# Designing a minibinder for an ImmA/IrrE family metallo-endopeptidase

The target is an ImmA/IrrE family metallo-endopeptidase from Sporolactobacillus.

Target sequence: MSSRIDQIVAAHIKRFKTNDPFKIAAANNIMVKFWTFSNNEVFGIYRYERRNRFVFINRNLPISQQIFTCGHEVFHALYHTRMNTLFLSKNTLYPVGRFEREASEYSTKLLLYGISKNSDMTKESVCKEYGIPYEMQQYM

Starting binder: DSMKEIFVAILREKGLLDEANADRTGASPEQVRALRSYADTSKSFDEFLDRIERNDSLRSFLDRFIAQ

Every structure here is a computer model, and every binding outcome is a prediction drawn from it, not a measurement.

## Helix 4 and the contact with target R50

Problem: Binder A67, late in helix 4, only grazes target I45. Does A67E weaken predicted binding?

Solution: Yes, it does. The glutamate packs against I45, while binder F45 loses target M31. A charge beside a hydrophobic side chain may be unfavorable. The starting design remains the current lead.

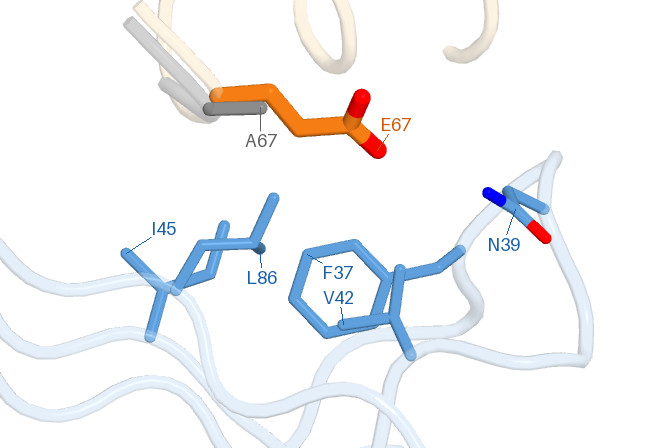
A67E near target F37, I45 and L86, with the old side chain gray, the new one orange and target residues blue. Here and below, any dashes link polar atoms that lie close in one sampled model; the text counts only contacts that most of the models share.

Problem: Binder E13, in helix 1, forms a salt bridge with target R50. If built, would E13D be expected to beat the current lead?

Solution: Most likely, yes. Aspartate keeps the bridge, perhaps giving up less flexibility to form it, though the contacts alone do not explain the gain. E13D is carried forward.

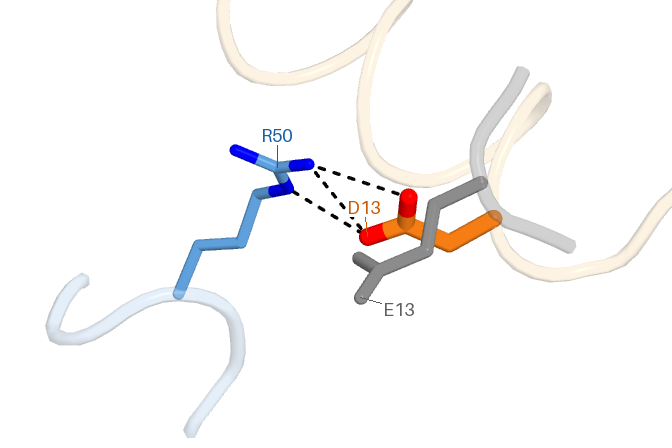
E13D beside target R50.

Problem: Binder Q68, the last residue, lightly brushes target R47. Compared with the current lead, does Q68T improve predicted binding?

Solution: No, binding is on a par. Threonine makes no lasting target contact, suggesting that this side chain contributes little. Q68 stays.

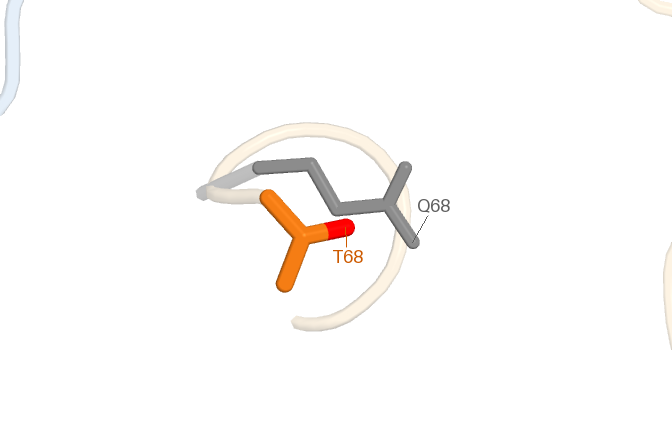
Q68T, with no target residue close enough to draw.

Problem: Binder I66, in helix 4, rests against target W35 and I45. Does I66L weaken predicted binding?

Solution: No, it strengthens it. Leucine packs against target I45 and F56 and makes a backbone hydrogen bond to R47. Binder F7 also reaches target F56, L49 reaches W35, and S60 hydrogen-bonds to S38. Leucine's shape may let the helices settle more snugly on this hydrophobic patch. I66L joins the current lead.

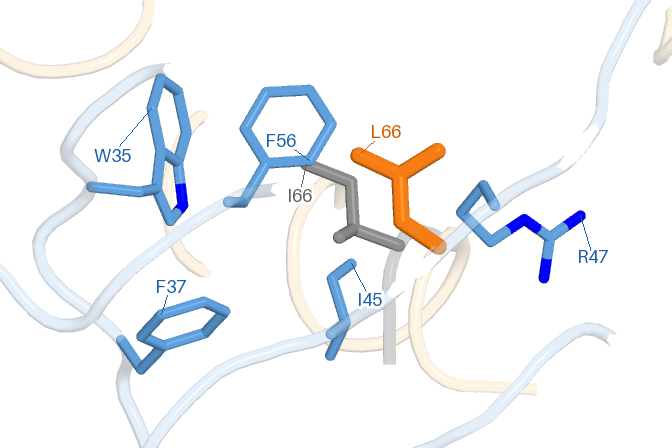
I66L among target W35, I45, R47 and F56.

## Around target W35 and F54

Problem: This candidate combines D13E, E53R and D63R. Binder D13 pairs with target R50. Binder E53, in helix 3, packs against target W35 and T36, hydrogen-bonds to T36 and pairs with target R59. Binder D63, in helix 4, touches target W35 and F37 and hydrogen-bonds to S38. Would the candidate be expected to outdo the current lead?

Solution: Probably not; it would fall far short. The model cannot place it reliably on the target. Arginine at 53 could repel target R59, but no mutation is isolated here.

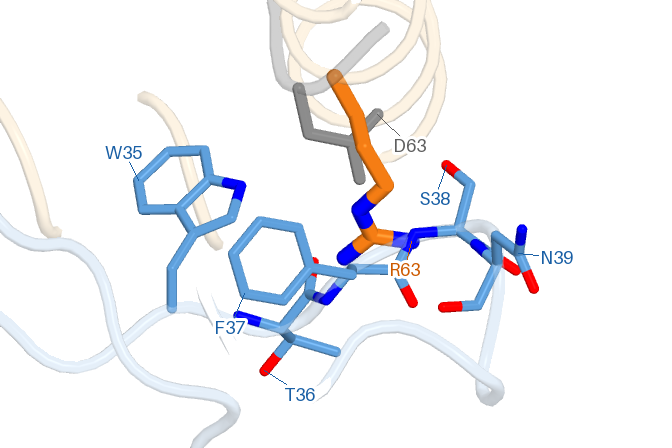
D63R overlaid on the earlier design's pose, near target W35, F37 and S38.

Problem: Binder I10, in helix 1, packs against target E49, R50 and F54. Does I10V improve on the current lead's predicted binding?

Solution: No, the two are about level. Valine keeps E49 and R50 but loses F54, while binder L66 gains contact with target R47. A smaller hydrophobic residue seems sufficient. I10 stays in the current lead.

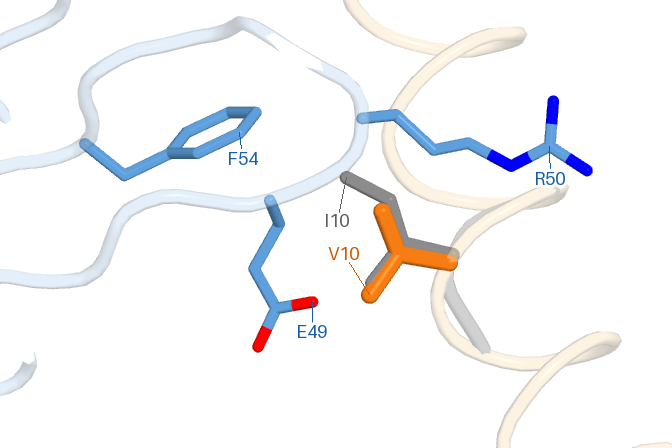
I10V beside target E49, R50 and F54.

Problem: Binder R59, in helix 4, lies against target W35 and T36 and hydrogen-bonds to the T36 backbone. Does R59Q weaken predicted binding?

Solution: Yes, greatly. Glutamine keeps the hydrogen bond but loses the packing, and binder S60 loses its bond to target S38. Arginine's length and flat, charged tip probably suit the tryptophan ring in a way a shorter amide cannot.

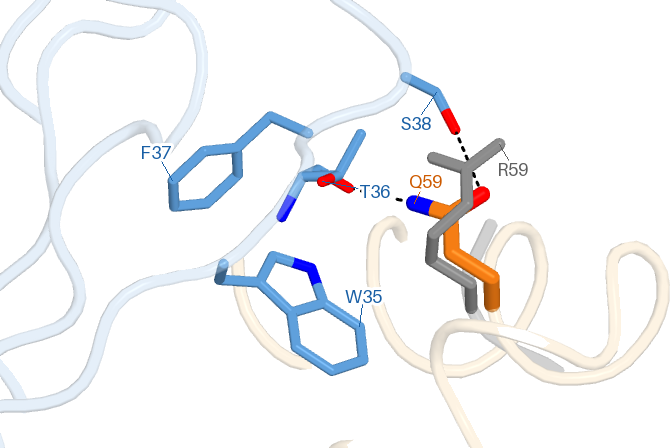
Binder R59Q near target W35, T36 and S38.

Problem: Binder F45, in helix 3, packs against target M31, K33 and F54. Would an F45Y variant be expected to beat the current lead?

Solution: Probably not; it would trail by a wide margin. Tyrosine retains only K33, and binder F7 loses target F56. The added hydroxyl probably disturbs a close hydrophobic fit.

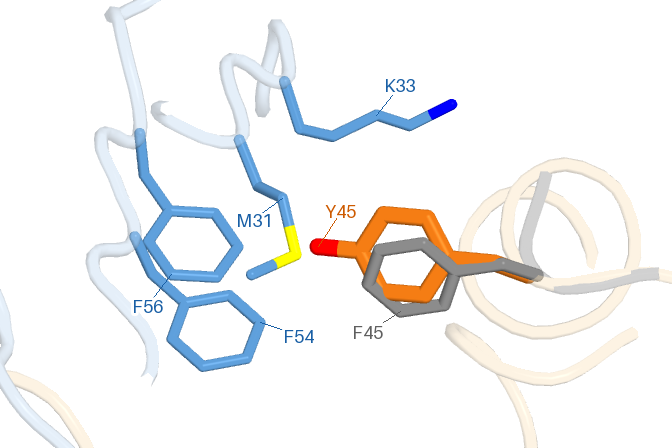
F45Y among target M31, K33, F54 and F56.

Problem: This candidate combines I10V, F45M and R59N. Binder I10 touches target E49, R50 and F54; binder F45 touches M31, K33 and F54; binder R59 lies on W35 and T36. Does predicted binding improve?

Solution: No, it declines sharply. Valine again loses target F54. Methionine touches K33 and F56 but loses M31 and F54. Asparagine hydrogen-bonds to W35 and T36 without packing on them. Since I10V alone makes little difference, the lost packing at 45, 59 or both is the likelier cause.

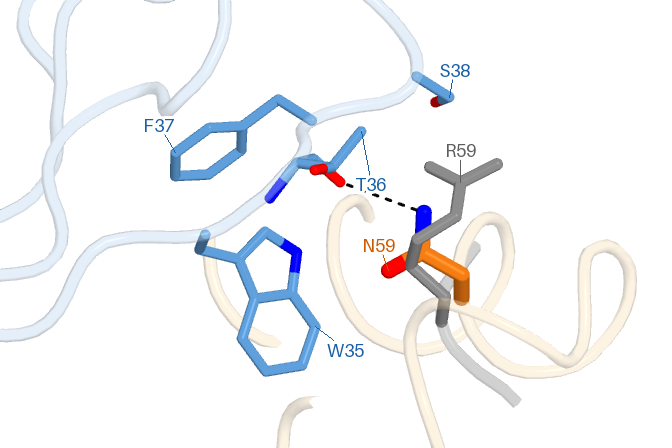
Binder R59N near target W35, T36 and S38.

## The hydrophobic face and its polar rim

Problem: Binder K14, in helix 1, pairs with target E49 close to the like charge of R47. Binder E53 engages target W35, T36 and R59, and binder S60, in helix 4, hydrogen-bonds to S38. Do K14R, E53I and S60Y together weaken predicted binding?

Solution: Yes, severely, and no dependable binding arrangement emerges. Isoleucine cannot reproduce glutamate's polar side-chain contacts, and tyrosine may crowd target S38, but their separate effects are unknown.

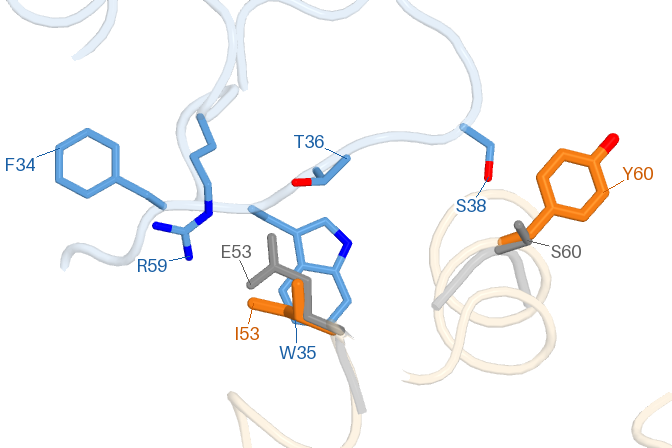
E53I and S60Y overlaid on the earlier design's pose, near target W35, T36, S38 and R59.

Problem: Binder A9, in helix 1, touches target R50; binder L49, in helix 3, packs against K33 and W35; binder E53 engages W35, T36 and target R59. Would combining A9Y, L49V and E53D be expected to beat the current lead?

Solution: Probably not; it would be much weaker. Its position on the target is uncertain. The shorter side chains at 49 and 53 may not reach their partners, or the tyrosine may be too bulky.

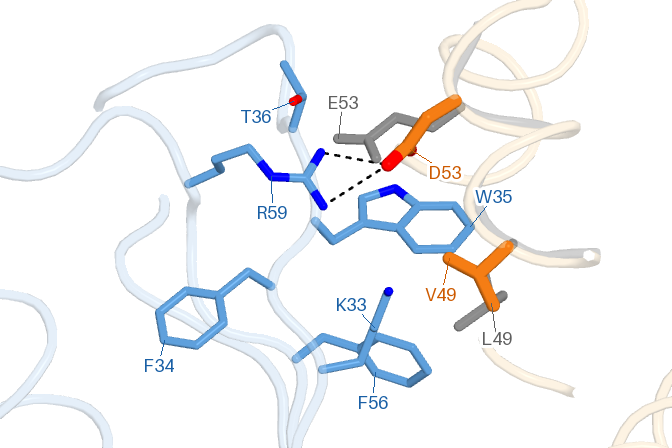
E53D and L49V near target K33, W35, T36 and R59.

Problem: Binder L66 packs against target I45 and F56, with a backbone hydrogen bond to R47. Does L66E improve predicted binding?

Solution: No, it drops steeply, and the model settles on no convincing complex. Burying a carboxylate against these hydrophobic residues probably costs too much.

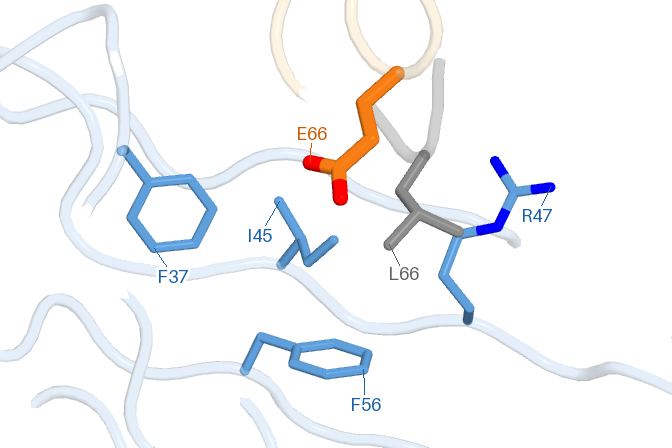
L66E overlaid on the earlier design's pose, near target I45, R47 and F56.

Problem: Binder I10 sits against target E49, R50 and F54. Does I10K weaken predicted binding?

Solution: Yes, by a lot. Lysine gains a salt bridge with E49 but leaves R50 and F54, and binder F7 loses target F54 and F56. Unlike valine, the long, charged side chain appears to unsettle helix 1's packing.

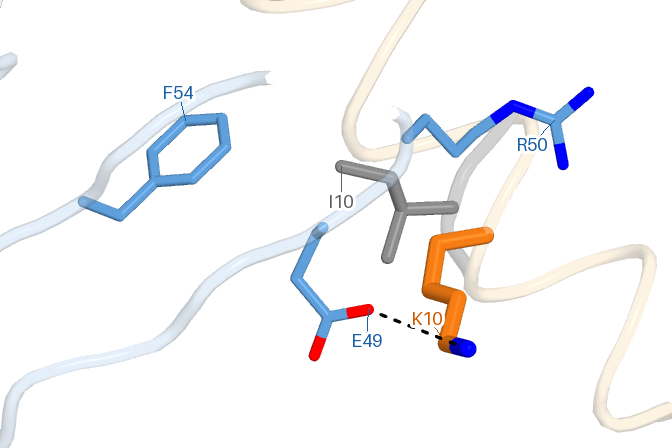
I10K beside target E49, R50 and F54.

Problem: Binder L49 packs against target K33 and W35. Would an L49F variant be expected to beat the current lead?

Solution: Probably not; it would lag far behind. Phenylalanine keeps both contacts and adds target F56, and binder D50 gains a salt bridge with K33. However, binder F7 loses F56. The larger ring may crowd the interface, so added contacts need not mean a better fit.

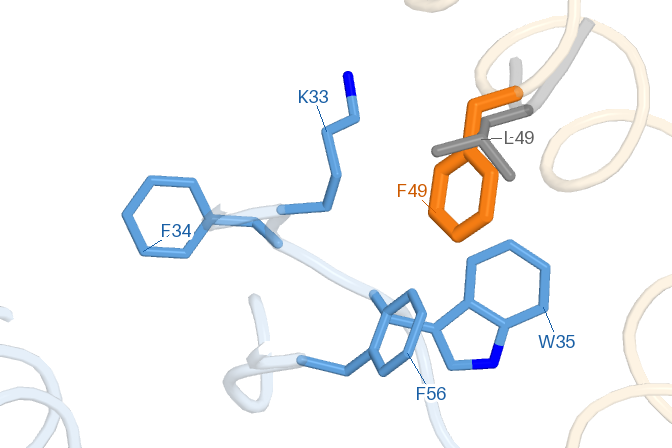
L49F among target K33, W35 and F56.

Problem: This candidate combines I10V, F61L and D63T. Binder I10 touches target E49, R50 and F54; binder F61, in helix 4, has no stable target contact; binder D63 packs against W35 and F37 and hydrogen-bonds to S38. Is predicted binding better than the current lead's?

Solution: Yes, it improves. Valine keeps target E49 and R50, and L61 still makes no stable contact. Threonine hydrogen-bonds to W35 and packs against F37, although binder positions 60 and 63 both lose their bonds to S38. A neutral residue may suit these aromatic neighbors, or F61L may help indirectly; neither is tested alone. All three mutations are carried forward.

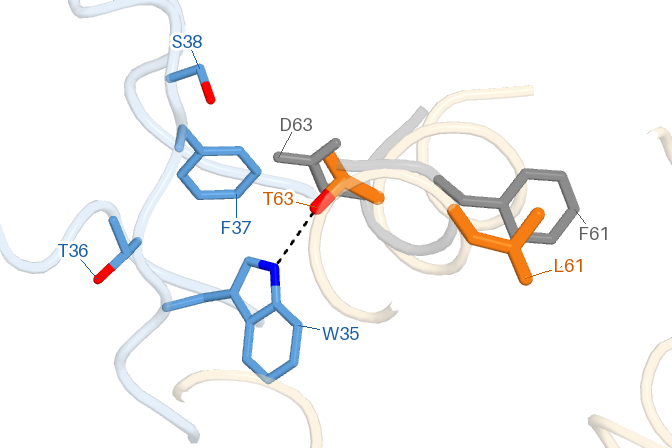
D63T and F61L, with target W35, F37 and S38.

Problem: Binder D50, in helix 3, has no lasting target contact; binder E53 engages target W35, T36 and R59; binder L62, in helix 4, packs against W35. Do D50N, E53L and L62A together weaken predicted binding?

Solution: Yes, drastically, leaving no credible docked structure. Losing E53's polar contacts or L62's cover over target W35 could each contribute.

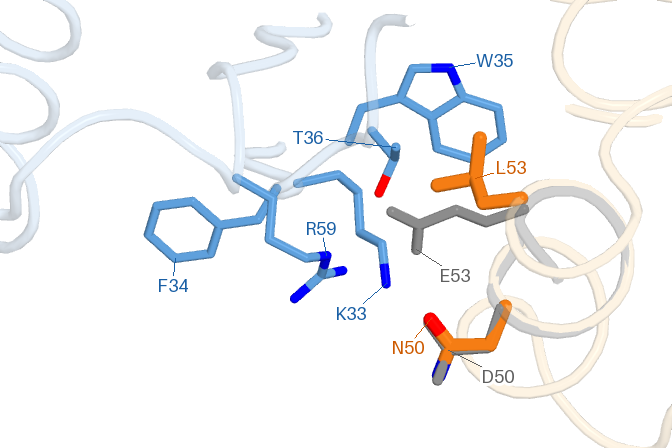
E53L and D50N overlaid on the earlier design's pose, near target K33, W35, T36 and R59.

## What this target wants

The best design carries I10V, E13D, F61L, D63T and I66L. It is predicted to bind far better than the starting design, with a confidently modelled interface.

Final binder: DSMKEIFVAVLRDKGLLDEANADRTGASPEQVRALRSYADTSKSFDEFLDRIERNDSLRSLLTRFLAQ

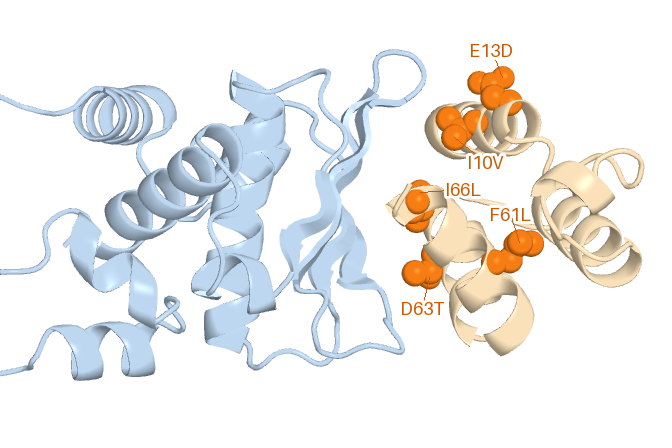
The final complex, with the target pale blue, the binder pale orange and side chains that differ from the start as orange spheres.

The predictions favor closely fitted hydrophobic side chains over the target's strands: binder F7 on F54 and F56, F45 on M31, K33 and F54, L49 on K33 and W35, and L66 on I45 and F56. Binder position 10 accepts valine or isoleucine.

Around target W35, they favor arginine at binder position 59, with L62 and T63 alongside, though threonine's benefit is not isolated. At the rim, they favor binder D13 opposite target R50 and retaining binder E53 beside target T36 and R59. Every candidate that changes E53 fares much worse, but each also carries other mutations.

The predictions argue against lysine at binder position 10, glutamate at 66 or 67, tyrosine at 45, phenylalanine at 49 and shorter amides at 59. An extra salt bridge does not appear to repay disturbed hydrophobic packing.